# Designing a minibinder for a Serratia S-type pyocin domain-containing protein

The target is an S-type pyocin domain-containing protein from an unclassified Serratia.

Target sequence: MILSGIYGETNAKGKYSGRDYNTDQAGGPIQNLDWKTANIDQAGADKVRLHTGRFEDSPENKVMIDRLEKILQGKLQATDTDKRFYTHEIRELERYRALGIPDGTTPKNSYEVWNNTHTATLEDYQLSSDENLLYTPEALK

Starting binder: MSSRSSRARRAARAAEYRERLAGWSEEELLELRQALIERGAEVGPEEFSSRARNLLDFFKRAPRFASIEELVEVLLEL

All structures and outcomes here come from computational prediction of the binding interface, not from measurement.

## Helix 3 and the segments after it

The binder's loop residue Ser67 only grazes target Ile6. How should Ser67Trp rank against the running best, for now the starting design? Far below it in predicted binding. The mutant has no reliable modelled pose, perhaps because the loop cannot accommodate so large a ring.

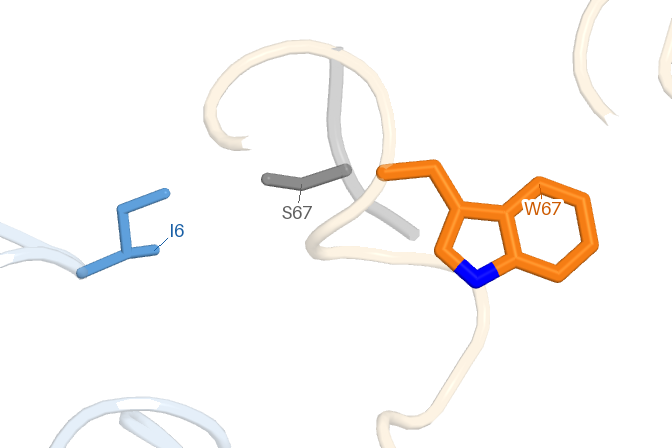
Ser67Trp is overlaid on the earlier pose near target Ile6, with the old side chain gray, the new one orange and target residues blue. These views use one predicted model apiece and draw its polar contacts as dashes; the description keeps to bonds found in a majority of the models.

Lys60, in binder helix 3, forms a salt bridge with target Glu131. Is Lys60Gln a stronger or weaker binder than the running best? Much weaker, by prediction, and its placement is uncertain. Glutamine is polar but neutral, so the positive charge probably matters.

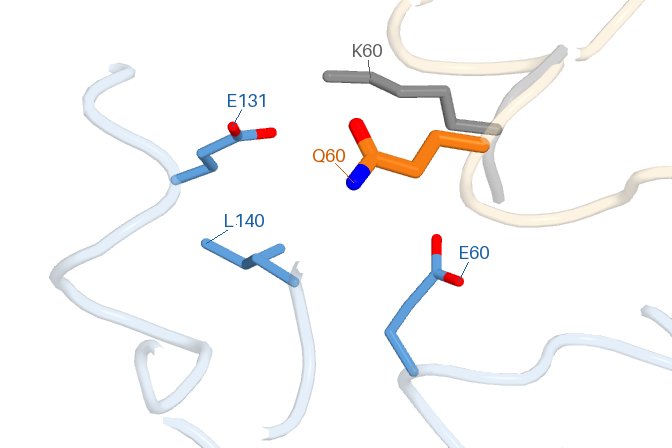
Lys60Gln is shown with target Glu60, Glu131 and Leu140.

Glu69, in binder helix 4, brushes target Ile6. Would you agree that Glu69Leu improves binding? Disagree; it is predicted to bind worse, with no dependable pose. Leucine might seem a natural partner for isoleucine, and the faint original contact does not explain the loss.

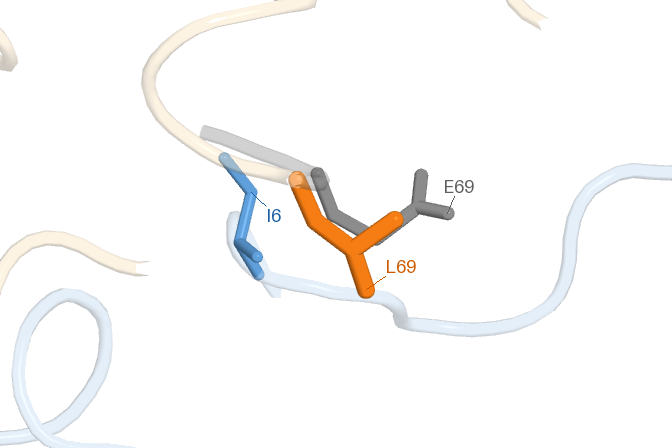
Glu69Leu is shown with target Ile6.

Arg51, in binder helix 3, rests against target Tyr7. Where should Arg51Trp rank? Far below the running best in the prediction, which cannot place it with confidence. A rigid, neutral ring is probably a poor substitute for a flexible, charged chain.

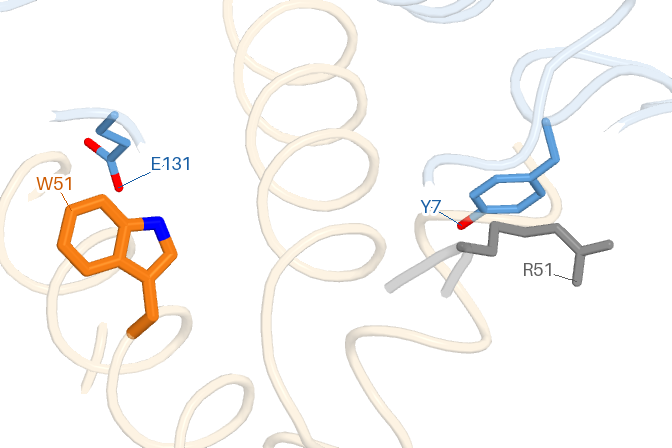
Arg51Trp is overlaid on the earlier pose with target Tyr7 and Glu131.

Phe58, also in binder helix 3, nestles against target Ser110, Tyr111 and Trp114. Is Phe58Ile stronger or weaker? It is expected to be far weaker, and no clear binding mode emerges. Isoleucine is hydrophobic too, but this aromatic patch seems to need a broad, flat partner.

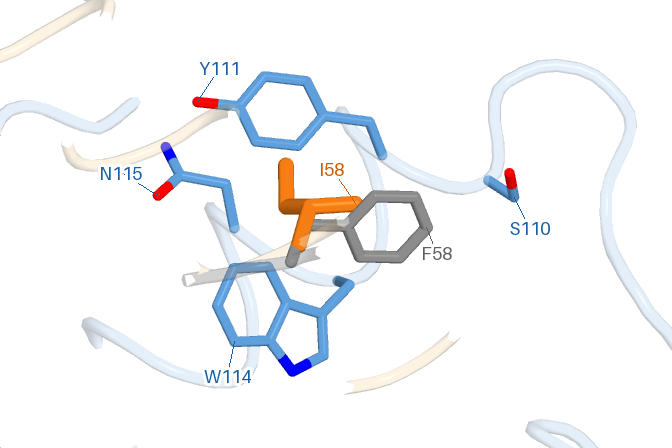
Phe58Ile is overlaid on the earlier pose with target Ser110, Tyr111, Trp114 and Asn115.

## Helix 1, helix 4 and the loop

Tyr17, in binder helix 1, has no consistent contact with the target. Would you agree that Tyr17Leu binds better? Agree, it is predicted to, and it becomes the running best. Leu17 makes no lasting contact either, and binder Leu55 loses its packing with target Tyr7. The contacts do not explain the gain, though leucine may suit the binder's own helix. Subsequent mutants carry Leu17, and some of their starting contacts differ accordingly.

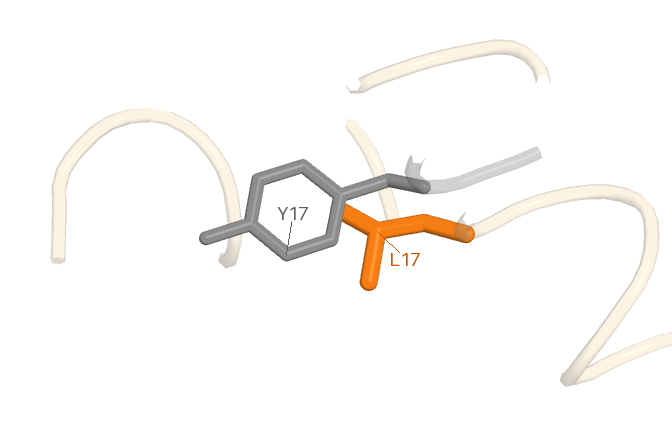
Tyr17Leu is shown with no target residue near enough to draw.

Glu70, in binder helix 4, now just reaches target Tyr111. How should Glu70Leu rank? Below the running best in modelled binding. Leu70 does settle against Tyr111, but binder Phe65 loses contact with target Glu56. The new packing may not repay that loss or the removal of a polar, charged group.

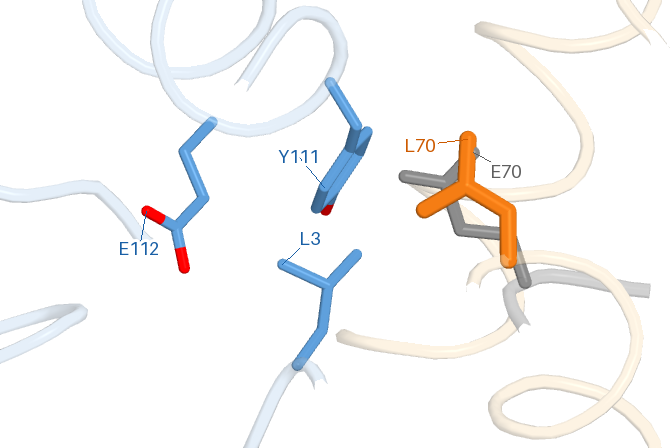
Glu70Leu is shown with target Leu3, Tyr111 and Glu112.

Pro63, in the binder's loop after helix 3, has no persistent target contact in the running best. Is Pro63Leu stronger or weaker? Far weaker, as computed, with no trustworthy pose. Proline restricts the backbone, so it may hold the loop in shape for neighbours that do touch the target.

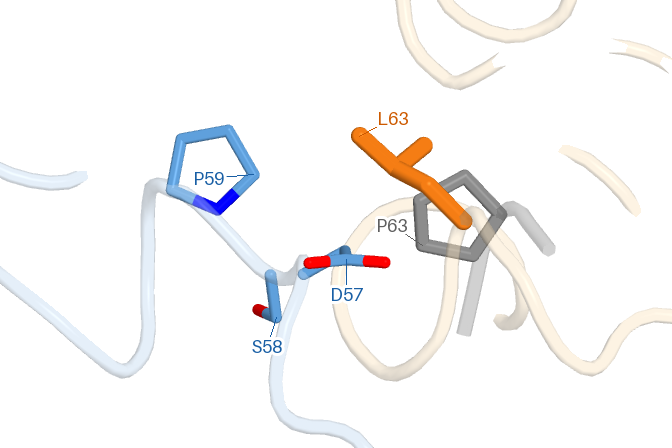
Pro63Leu is shown with target Asp57, Ser58 and Pro59.

## The start of helix 3 and helix 4

Ser50, in binder helix 3, hydrogen-bonds to target Asp20. Would you agree that Ser50Arg binds better? Disagree; predicted binding is far worse, and the pose is unresolved. Arginine could in principle pair with aspartate, but it is probably too long for a gap that a small hydroxyl already spans.

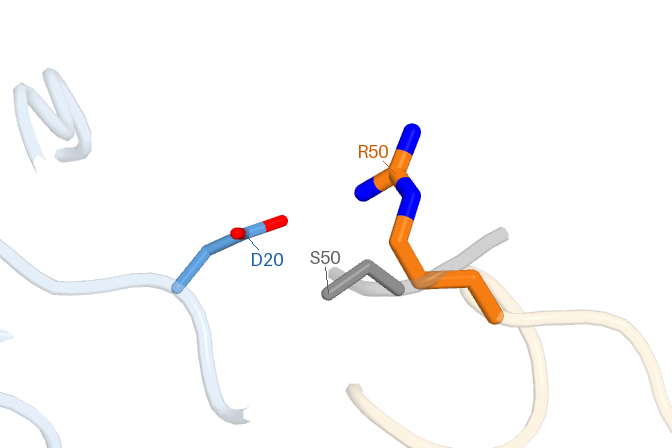
Ser50Arg is overlaid on the earlier pose with target Asp20.

Binder Glu70 lies at the edge of contact with target Tyr111. How should Glu70Asp rank? About level with the running best in the prediction, so Glu70 stays. Asp70 hydrogen-bonds to target Tyr7 without a net gain. Together with the leucine result, this suggests that acidic character matters more here than length.

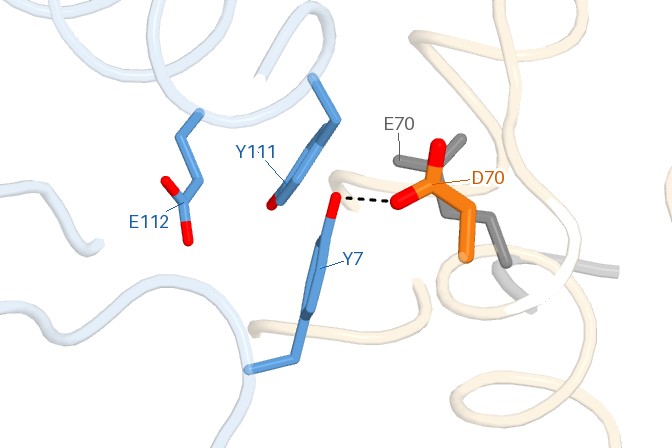
Glu70Asp is shown with target Tyr7, Tyr111 and Glu112.

Asn54, in binder helix 3, hydrogen-bonds to target Arg19 and Asn115 and lies against both, as well as Tyr111. Is Asn54Asp stronger or weaker? It is modelled as much weaker and cannot be placed reliably. Despite the nearby arginine, aspartate probably fits badly: it lacks the amide's hydrogen-bond donor and brings a negative charge near target Asp20.

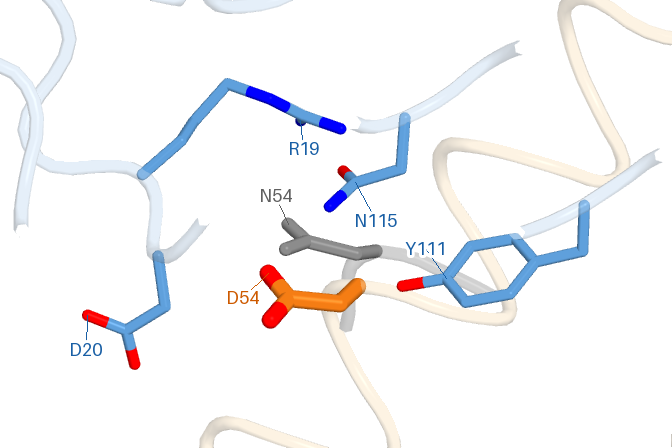
Asn54Asp is overlaid on the earlier pose with target Arg19, Asp20, Tyr111 and Asn115.

Binder Arg51 now leans on target Tyr111 and forms a salt bridge with target Glu112. Would you agree that Arg51Lys binds better? Disagree; it is expected to bind worse. Lys51 lies against target Tyr7 instead. Charge alone seems insufficient, and arginine's longer reach and flat tip may be what let it engage both partners.

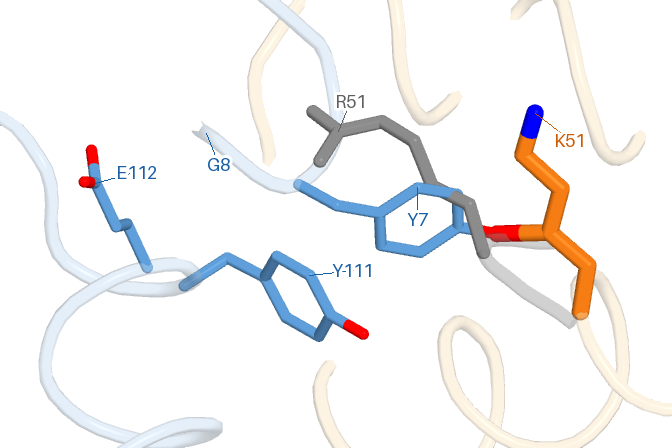
Arg51Lys is shown with target Tyr7, Gly8, Tyr111 and Glu112.

## Helix 3, the loop and the helix beyond

The binder's loop residue Phe65 sits against target Phe55, Glu56 and Thr106. Where should Phe65Pro rank? Far below the running best in computed binding, with no convincing pose. Proline may bend the loop unfavorably, and it offers neither reach nor a hydrogen-bond donor.

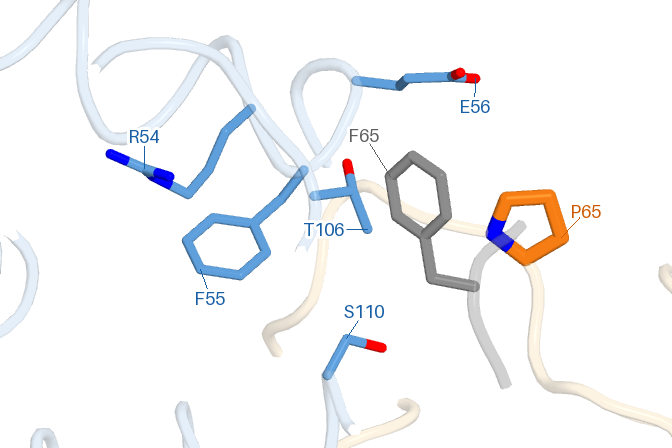
Phe65Pro is overlaid on the earlier pose with target Arg54, Phe55, Glu56, Thr106 and Ser110.

Binder Lys60 still pairs with target Glu131. Is Lys60Phe stronger or weaker? Far weaker, according to the prediction. Phe60 rests on target Glu60 and Leu140, but the salt bridge is gone. Both neutral replacements fare badly, which points to the charge as the important feature.

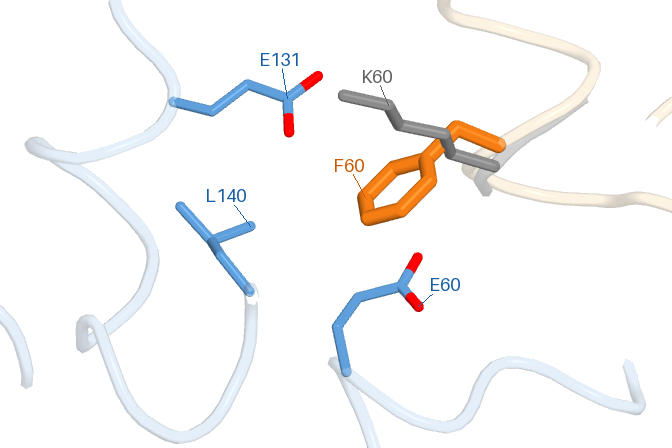
Lys60Phe is shown with target Glu60, Glu131 and Leu140.

Binder Arg51 engages target Tyr111 and Glu112. Would you agree that Arg51Asn binds better? Disagree; modelled binding is far worse. Asn51 only skims Tyr111, and the binder shifts on the target. A short, neutral side chain probably cannot anchor this end of the helix.

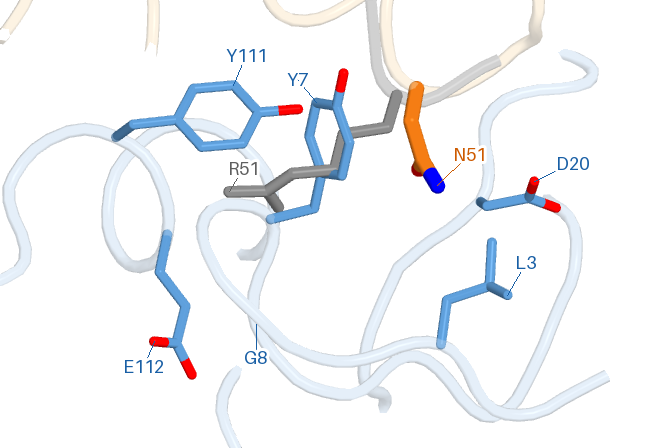
Arg51Asn is shown with target Leu3, Tyr7, Gly8, Asp20, Tyr111 and Glu112.

Binder Pro63 makes no regular contact with the target. How should Pro63Ala rank? Far below the running best, by prediction, and its pose is in doubt. Small alanine fares as badly as leucine, so the likely cause is the loss of proline's backbone constraint rather than crowding.

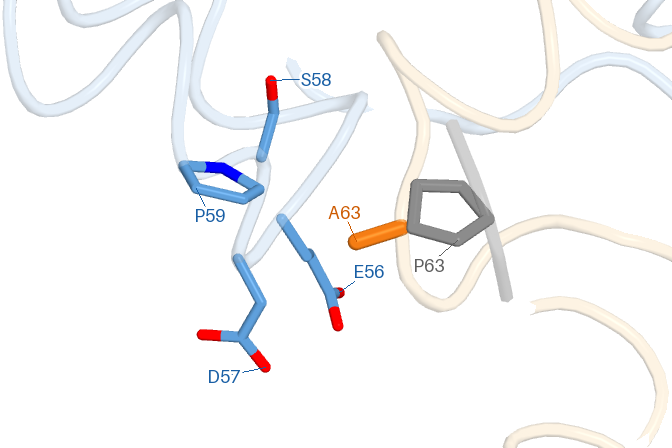
Pro63Ala is shown with target Glu56, Asp57, Ser58 and Pro59.

Binder Phe65 lies against target Phe55, Glu56 and Thr106. Is Phe65Gln stronger or weaker? Much stronger in the prediction, and it becomes the running best, joining Leu17. Gln65 hydrogen-bonds to the backbone of target Arg54 and to target Thr106, against which it also packs. Binder Asn54 gains a hydrogen bond to the backbone of target Asp20. This site seems to reward a flexible amide that can satisfy polar groups, which the side chains of phenylalanine and proline cannot do.

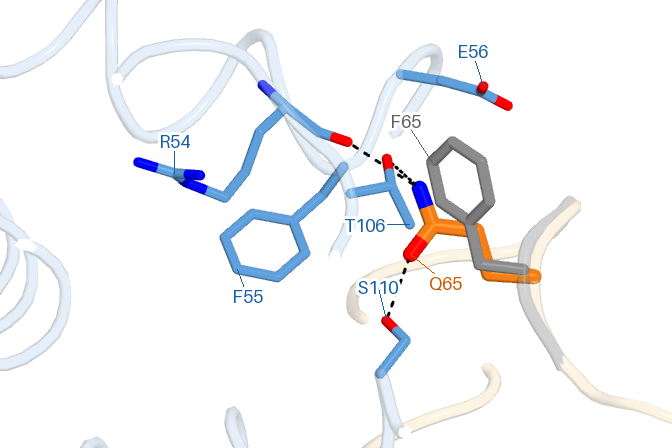
Phe65Gln is shown with target Arg54, Phe55, Glu56, Thr106 and Ser110.

In this running best, binder Arg51 only grazes target Tyr111. Would you agree that Arg51Ile binds better? Disagree; it is predicted to bind far worse, with no settled pose. So slight a contact does not explain the drop, but every substitution tried here suggests a preference for a long, positive side chain.

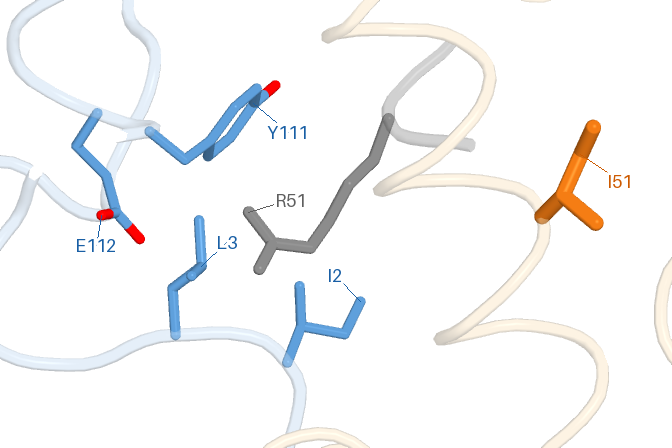
Arg51Ile is overlaid on the earlier pose with target Ile2, Leu3, Tyr111 and Glu112.

Leu71, in binder helix 4, has no sustained target contact. How should Leu71Met rank? About level with the running best in computed binding, so Leu71 stays. Met71 also stays clear of the target, and binder Asn54 loses its bond to the backbone of target Asp20. Swapping similar hydrophobic residues away from the interface probably matters little.

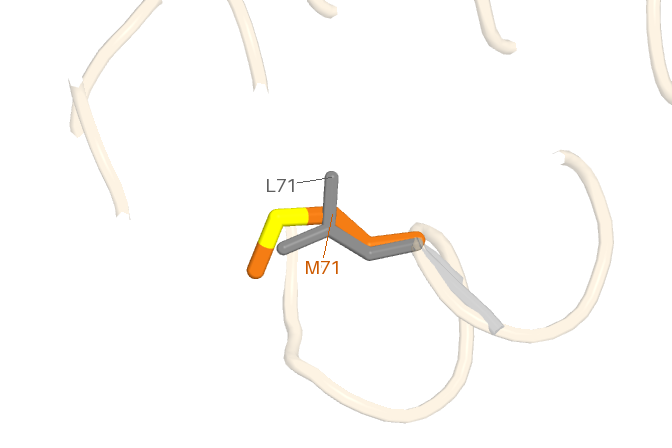
Leu71Met is shown with no target residue near enough to draw.

## The whole interface

The best design overall carries Tyr17Leu and Phe65Gln. It is predicted to bind far better than the start, with a confidently modelled interface.

Final binder: MSSRSSRARRAARAAELRERLAGWSEEELLELRQALIERGAEVGPEEFSSRARNLLDFFKRAPRQASIEELVEVLLEL

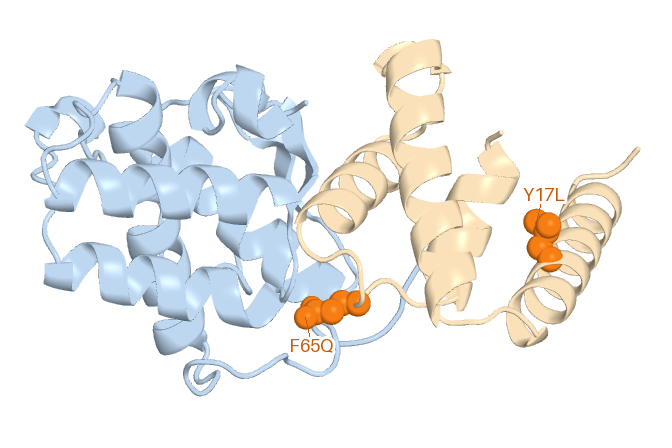
The final complex shows the target in pale blue and the binder in pale orange, with side chains that differ from the start as orange spheres.

The predictions favor an interface carried by binder helix 3 and the following loop. At its centre, they favor aromatic Phe58 against target Ser110, Tyr111 and Trp114. Around it, they favor small Ser50 for target Asp20, the Asn54 amide for target Arg19 and Asn115, positive Lys60 for target Glu131, and Gln65 for target Thr106 and the target Arg54 backbone.

Other binder contacts appear in the model but are untested by substitution. Leu55 meets target Tyr111, Asp57 pairs with target Arg19, and Arg64 pairs with target Asp57. Arg61 pairs with target Glu89 and Glu92 while resting on target Phe55 and Trp114.

The predictions also favor binder Leu17, Arg51, Pro63 and an acid at 70, although their direct contacts are sparse or absent. They argue against bulk at binder positions 50 and 67, an acid at 54, isoleucine at 58, proline at 65, and exchanging the charges at 51, 60, 69 or 70 for hydrophobic side chains.